# Reshaping a nanobody against a DUF3024 protein

The target was a DUF3024 domain-containing protein from the Bacteroidota/Chlorobiota group. Its site combined a helical face, bearing both hydrophobic and acidic side chains, with a neighbouring strand. No binding was measured; all structures and outcomes here came from computational prediction.

Target sequence: MSLDLLLTLNTIEVLENYIDKIRPSEELRDQLDIGYKIENQSIIIFESRPYFHRPNERFESTIAKATFVKTQDHWKVFWQRSDSKWHVYEPHPFVRTINQFVALVEQDDYHCFWG

Starting nanobody: EVQLVESGGGLVQPGGSLRLSCAASGRAFLDDLAAWYRQAPGKGRELVAGISDDDSTGYADSVKGRFTISRDNAKNTLYLQMNSLRPEDTAVYYCVAFEVPDGEIFRGTGRIHGYWGQGTLVTVSS

Structure prediction before any mutation:
């Protein structure tokens, strides 16, 4: 893990609680599920769906990303446009805590994360 | 199936010490990322201490210098040595083991991917 240990553990706690709250009910998860991952200094929230032609395989659609910027002690916020590339979330490009990131994604004031 | 069982809690006077233990059964999950969390009555759960696969440790500011996390991989056991206990340390303490997938990517979908014990109560009171 490239994040600081305490930051990682706190981040896991926050994300586990949020994802547990917003996940579809268990009987719908075969069609759509929601999860998160930690890669290096980034947290990525994603949806998981089966492939149309390979229903035993699933693909992830990325929703939101927060990258920890150690020198600034804050998170940079990204969203994915139709080009499937990460773009800075210009309405609020930085947050100090992972809780604030989750709040931005939940509020989705500009329909960038959940559409 | 993995089970985590905490023990070592109890009633102790301020300034006293306790050693909490967490025994894991099943796979050796306590040799990866593991942590102690606590929950005081009427409050949210908070991180106390963590230990990574390379034995790096981290502590919440409120317990730094007083608590020590450690583990014994041969016994699949996680420990929390708590010294200089204060009334505000009163809480139920939980052992947590995290499943860390290959490739150094952590993934979660809510509570399914974390294993939590039942908790052990620590009461610090005169």
């Amino acid at each position: 893990m490239s994040l600081d240990l305490l930051l990682t553990l706190n981040t896991i706690e926050v994300l586990e609680n949020y994802i547990d709250k917003i996940r579809p009910s268990e009987e719908l998860r075969d069609q759509l599920d929601i999860g998160y991952k930690i890669e290096n200094q980034s947290i990525i929230i994603f949806e998981s769906r089966p492939y149309f032609h390979r229903p035993n395989e699933r693909f992830e659609s990325t929703i939101a990303k927060a990258t920890f910027v150690k020198t600034q002690d804050h998170w940079k916020v990204f969203w994915q446009r139709s080009d499937s590339k990460w773009h800075v979330y210009e309405p609020h490009p930085f947050v100090r805590t992972i809780n604030q990131f989750v709040a931005l994604v939940e509020q989705d004031d500009y329909h960038c994360f959940w559409g | 199936e993995v089970q985590l069982v905490e023990s070592g809690g109890g009633l102790v006077q301020p300034g006293g010490s306790l050693r909490l233990s967490c025994a894991a059964s099943g796979r050796a999950f306590l040799d990866d990322l593991a942590a102690w969390y606590r929950q005081a009555p009427g409050k949210g759960r908070e991180l106390v201490a963590g230990i990574s696969d390379d034995d790096s440790t981290g502590y919440a500011d409120s317990v730094k210098g007083r608590f020590t996390i450690s583990r014994d991989n041969a016994k699949n056991t996680l420990y929390l040595q708590m010294n200089s206990l204060r009334p505000e340390d009163t809480a139920v303490y939980y052992c947590v083991a995290f499943e860390v997938p290959d490739g150094e990517i952590f993934r979660g979908t809510g509570r399914i991917h974390g294993y939590w014990g039942q908790g052990t109560l620590v009461t610090v009171s005169s």

Numbering runs sequentially along each chain, without an antibody scheme. Initially, binder L33, A35, L47 and F98 gathered around target L9, and binder Y37 hydrogen-bonded to its backbone. CDR3, the longest of the nanobody's three binding loops, reached the strand at target Y36 and I38. Each candidate was made from the running best and compared with it.

## CDR2 and the helical face

As for G50V+I51M+F98S, the binder ended up with far worse predicted binding than the starting design. In CDR2, G50 had lightly touched target L5 and L9, and I51 had grazed L5. In CDR3, F98 had rested against target L9 and I12. The candidate could not be placed reliably, so crowding by valine and the loss of the aromatic ring were only possible explanations.

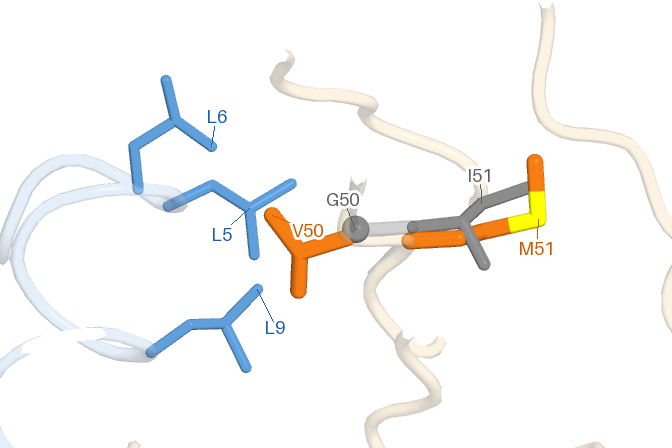
G50V and I51M overlaid on the earlier pose near target L5, L6 and L9, with old side chains gray, new ones orange and target residues blue. The close-ups each come from a single predicted structure, whose polar contacts are dashed; the text counts only contacts that most of the models share.

Due to L33R+G50Q+G108S, the modelled interaction was severely undermined, leaving no dependable pose. Binder L33 and G50 had both faced target L9, a hydrophobic neighbour that probably suited neither arginine nor glutamine. Binder G108 had shared a backbone hydrogen bond with target Y36, and serine may have restricted the loop there.

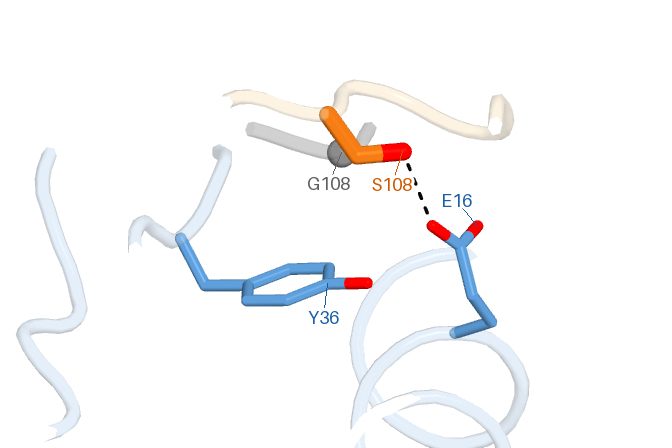
Binder G108S with target E16 and Y36.

Following G50M+G110Y+R111K, the target was predicted to be bound far worse than by the running best. Binder G110 and R111 had used their backbones to hydrogen-bond with target E16. The new arrangement was uncertain, but two glycines had become bulky residues, which could have disturbed either that CDR3 segment or the fit beside target L5 and L9.

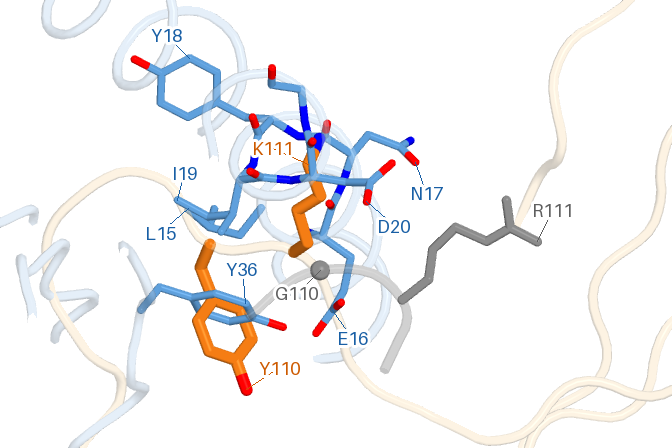
G110Y and R111K overlaid on the earlier pose, near target E16, D20 and Y36.

The S52R+E104D+R111K candidate's predicted engagement with the target remained about steady. Binder S52 had only brushed target L5, whereas arginine lay against it and hydrogen-bonded to the backbone of target L3. Binder D104 stayed at the fringe near target I38, and K111 kept the backbone bond to target E16, a contact that needs no particular side chain. The added contacts brought no clear advantage, and the starting design was kept.

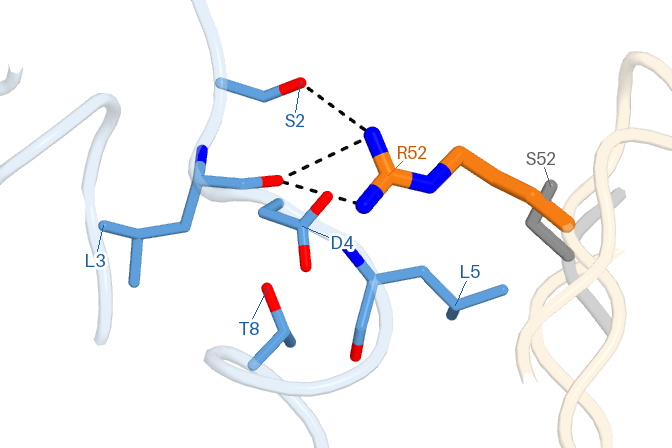
Binder S52R with target L3, D4 and L5.

As for G50M+S56M+T109A, the binder came out worse in predicted binding. S56 in CDR2 had skimmed target L5, and the backbone of T109 in CDR3 had bonded to target R23. No trustworthy pose showed what replaced these contacts. Alanine can still make backbone bonds, so suspicion again fell on bulk at binder position 50, though it was not tested alone.

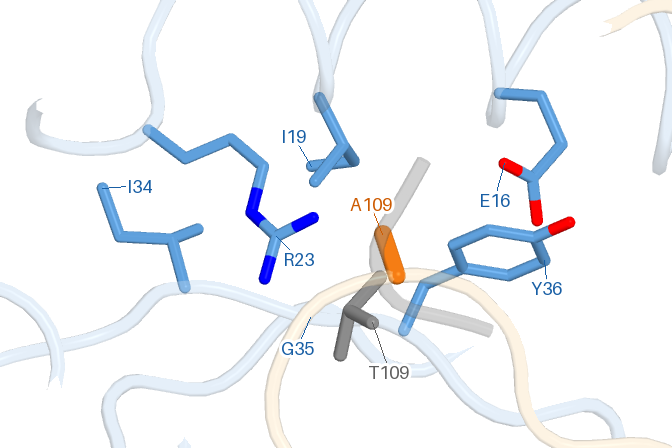
Binder T109A with target I19, R23 and Y36.

Due to A35R+S52D+Y59F, the computed interaction was greatly weakened. Binder A35 had sat against target L9, while S52 and Y59 had lightly met target L5 and L6, respectively. The pose was unresolved, but a long arginine and a charged aspartate were plausibly poor partners for these leucines, since burying a charge means stripping away its water.

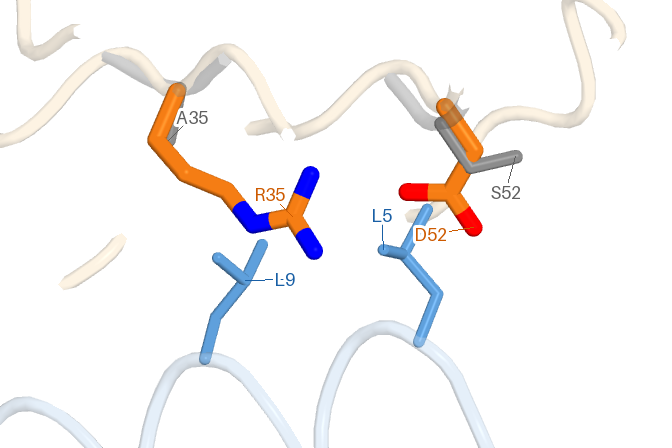
A35R and S52D overlaid on the earlier pose beside target L5 and L9.

## CDR3 between helix and strand

Following T57I+E104I+G110Y, the target was expected to be bound less well than by the running best. Binder T57 and E104 had made only glancing contact with target L5 and I38, respectively. Tyrosine at binder position 110 may have hindered the backbone's approach to target E16, although there was no reliable pose to confirm it.

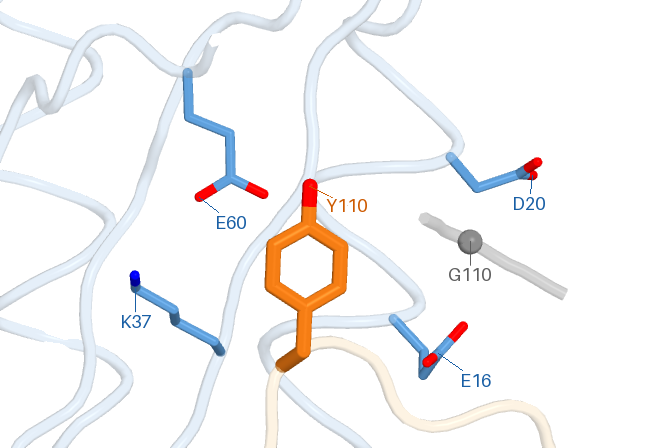
G110Y overlaid on the earlier pose near target E16, D20, K37 and E60.

The F98M+T109S+G110R candidate's predicted engagement intensified, and it became the running best. Flexible M98 kept the phenylalanine's contact with target I12 but left L9. Binder S109 lost the hydrogen bond to target R23, and R110 had no lasting partner. Binder L33 and A35 also came away from target L9, and L47 from target L6.

In exchange, the framework, the scaffold beneath the loops, did more. Binder Y37 settled against target I12, while R45 and L47 gained backbone hydrogen bonds to target N17 and E13, respectively. This reseating may explain the gain, but no single substitution could be credited.

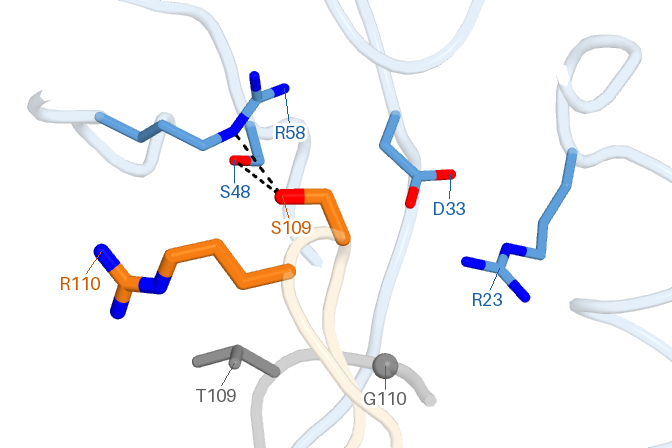
T109S and G110R near target R23, D33 and S48, with the old binder overlaid on the new pose.

As for M98Y+I105W+G108Y, predicted binding ended up weaker. Binder Y98 reached target L9 as well as I12, but W105 kept only target T8, giving up the isoleucine's packing and backbone bond with target I38. Binder Y108 found no stable contact where glycine had grazed target F46. The newly gained framework contacts disappeared too, suggesting that the larger rings did not suit this seating.

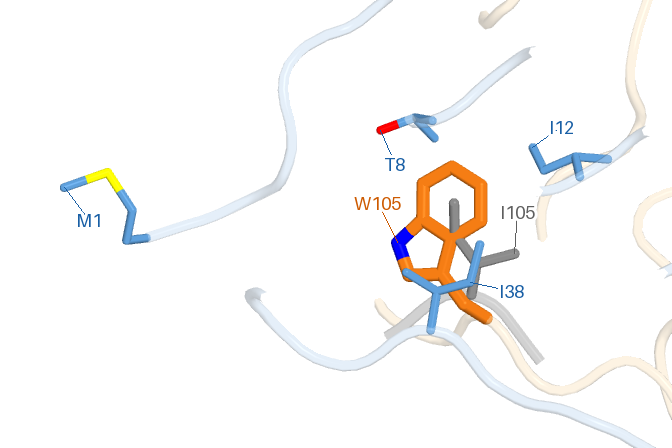
Binder I105W with target T8, I12 and I38.

With L33I+F106L+S109M, the modelled strength of the interaction was essentially undisturbed, and the substitutions were not kept. Binder position 33 traded packing against target M1 for light contact with L5 and L9. Binder L106 lost the ring's contact with target K37, M109 merely skirted target E39 and N40, and I105 stopped packing against target I38. The ring at 106 therefore appeared dispensable here.

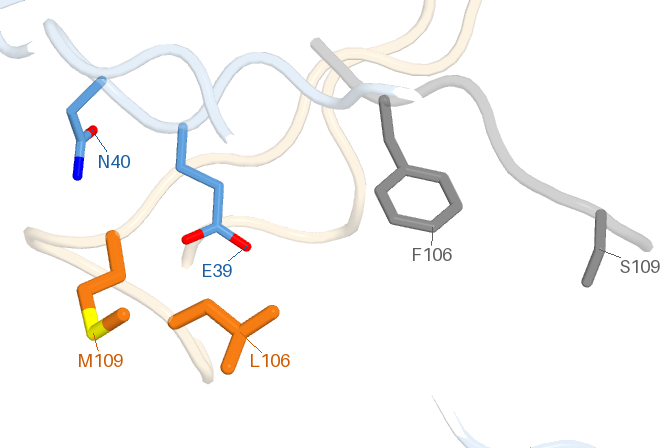
S109M and F106L with target E39 and N40, the old binder overlaid on the new pose.

Following F106V+S109N+R110S, the target was predicted to be bound better than by the running best, and all three substitutions were carried forward. Binder F106 had leaned on target K37, and S109 had brushed target R23 and S48, yet none of the new residues touched the target consistently. The contacts did not explain the gain. Shedding a large ring and a positive charge may simply have suited the loop.

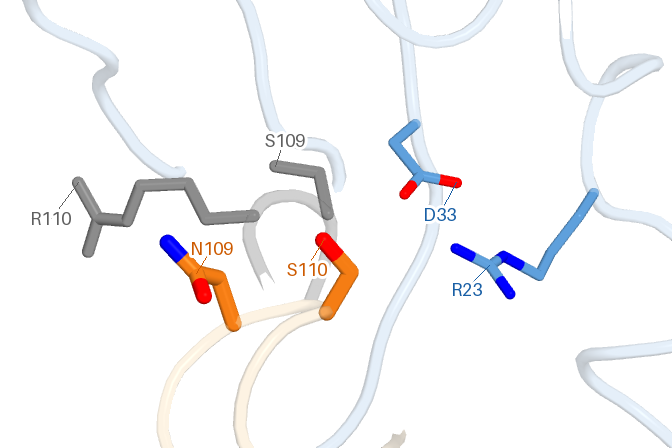
S109N and R110S with target R23 and D33, the old binder overlaid on the new pose.

The N109L+S110R+I112V candidate's engagement faded in the prediction. Binder L109 now lay against target E16, offering a hydrophobic side chain to an acidic residue, while positions 110 and 112 still lacked regular partners. Binder R111 also came up against target R23. Repulsion between those positive charges could have contributed.

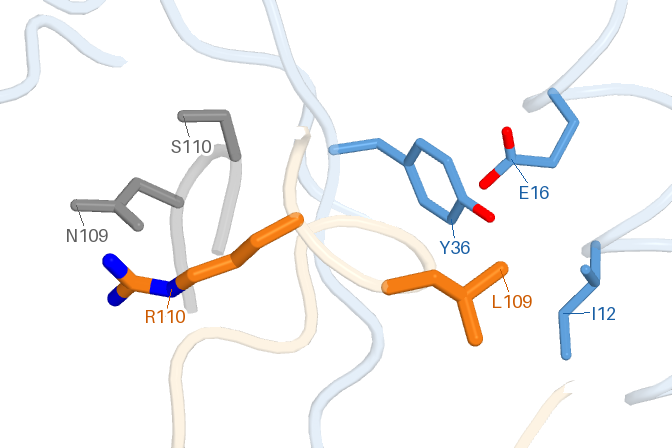
N109L and S110R with target I12, E16 and Y36, the old binder overlaid on the new pose.

## CDR3 and the adjoining framework

As for R107S+G108N+G114R, the binder ended up far worse in predicted binding. Locally, contacts grew: S107 kept the packing against target Y36 and added a backbone bond, while N108 and R114, replacing unengaged glycines, met target F46 and E16, respectively. However, the nanobody shifted. Binder R45 and L47 lost their bonds to the helix, and framework W116 left target E16, losses that probably outweighed the additions.

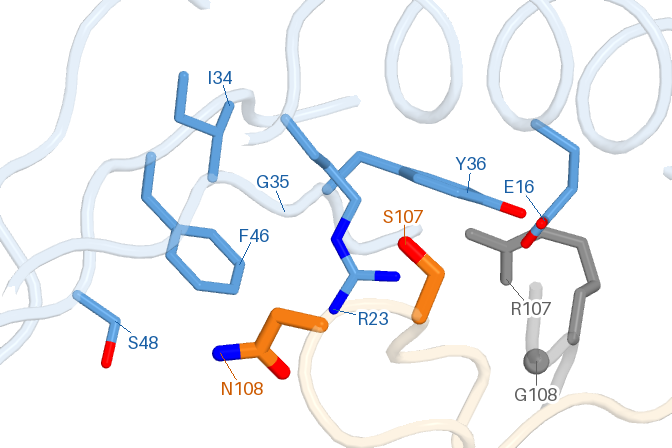
R107S and G108N near target Y36 and F46, with the old binder overlaid on the new pose.

Due to M98F+G108N+G114R, the modelled interaction was badly undermined. Binder F98 regained target L9, N108 grazed target R23 and D33, and R114 formed a salt bridge with target E13. The pose moved again, costing binder Y37 its bond to target L9 and its packing against E13, and binder R45 its bond to target N17. A favorable charge pair apparently could not compensate for a displaced framework.

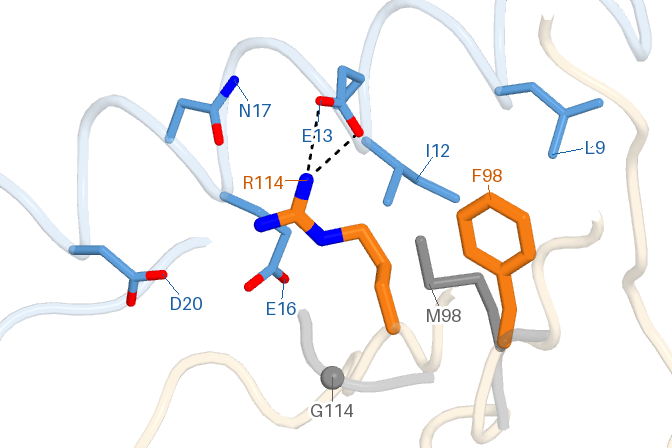
G114R and M98F near target L9, I12, E13 and E16, with the old binder overlaid on the new pose.

Following G108N+N109L+G114R, the target was expected to be held far more weakly than by the running best. Binder positions 108 and 109 stayed unengaged, R114 pressed against target E16, and R111 gained a salt bridge to target D20. As the binder moved, the R45 and L47 hydrogen bonds and the W116 contact were lost. Arginine at 114 may have wedged the framework away from the helix, but it always came with G108N, so their effects could not be separated.

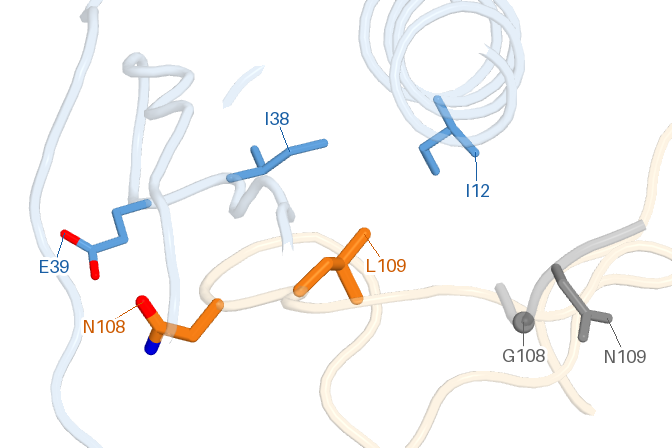
N109L and G108N with target I12, I38 and E39, the old binder overlaid on the new pose.

## The leucine patch and the strand edge

The G50M+S56R+T57V candidate's predicted engagement fell sharply. All three original CDR2 residues had lightly touched target L5, with G50 also near target L9. No convincing pose emerged. A glycine that makes little contact can still matter by leaving room, and methionine may have filled space that the helix needed.

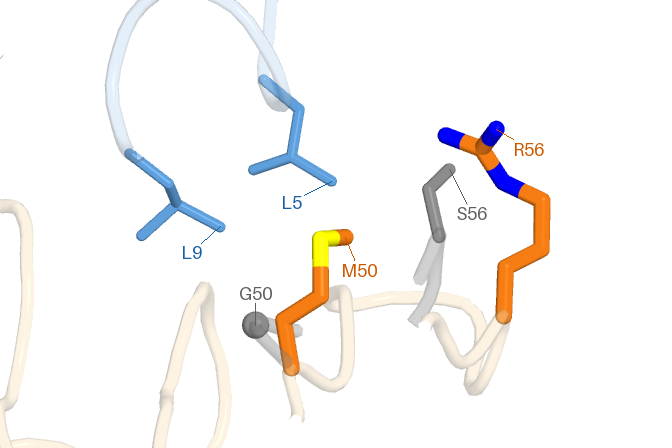
Binder G50M and S56R beside target L5 and L9.

As for G50I+I105V+R107W, computed binding ended up far worse, and the binder's placement was uncertain. Valine shortened the side chain that had rested on target I38, and tryptophan replaced the arginine lying against target Y36. Either could have hurt the fit along the strand, while branched isoleucine again put bulk next to target L5 and L9.

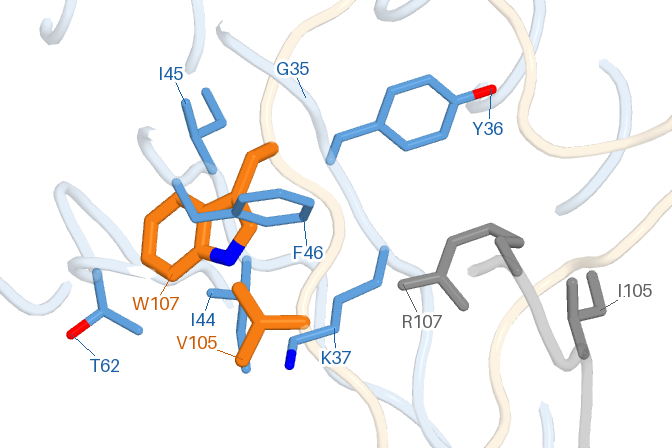
R107W and I105V overlaid on the earlier pose near target Y36, K37 and F46.

Due to E104G+S110R+H113K, the predicted interaction was strongly undermined. Binder E104 had only grazed target N40, and none of the replacements made persistent contact, so the interface offered no clear explanation. A more positive or more flexible CDR3 was a possible cause.

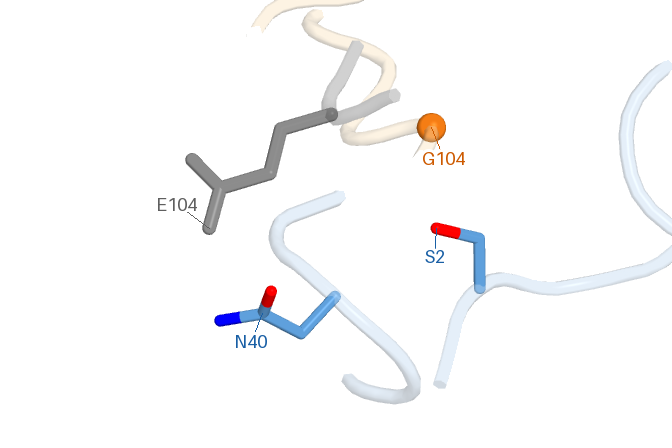
Binder E104G with target S2 and N40.

## What this target wants from a binder

The overall best was the candidate produced by F106V+S109N+R110S, which differed from the start by F98M+F106V+T109N+G110S. Its predicted binding was far better than the starting design's, with moderate confidence in the modelled interface.

Final nanobody: EVQLVESGGGLVQPGGSLRLSCAASGRAFLDDLAAWYRQAPGKGRELVAGISDDDSTGYADSVKGRFTISRDNAKNTLYLQMNSLRPEDTAVYYCVAMEVPDGEIVRGNSRIHGYWGQGTLVTVSS

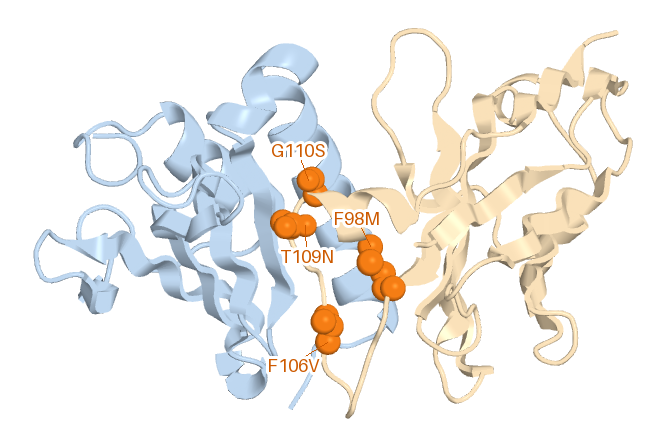
The whole final complex, with the target pale blue, the binder pale orange and side chains that differ from the start as orange spheres.

The predictions favored a framework seated against the target helix. Binder Y37 supplied a ring for target I12 and E13 and a hydrogen bond to the L9 backbone. Binder R45 and L47 made backbone bonds to target N17 and E13, and aromatic W116 covered target E16. Hydrophobic side chains completed the fit: binder L33 and L47 on target L9, M98 on target I12, and I105 on target I38. At the edges, binder S52 met target L5 and the long R107 side chain lay against target Y36. The best design also carried valine at 106 and small, neutral polar residues at 109 and 110, none with a lasting target contact.

The predictions disfavored every candidate that replaced binder G50 or G108, along with those that put arginine at 33 or 35 beside the target's leucines, or at 114 near the framework contacts. Because substitutions came in groups, these remained inferences about individual positions. The favored approach was to keep those glycines, leave the leucine patch its hydrophobic partners, and avoid gaining loop contacts at the expense of the framework's hold on the helix.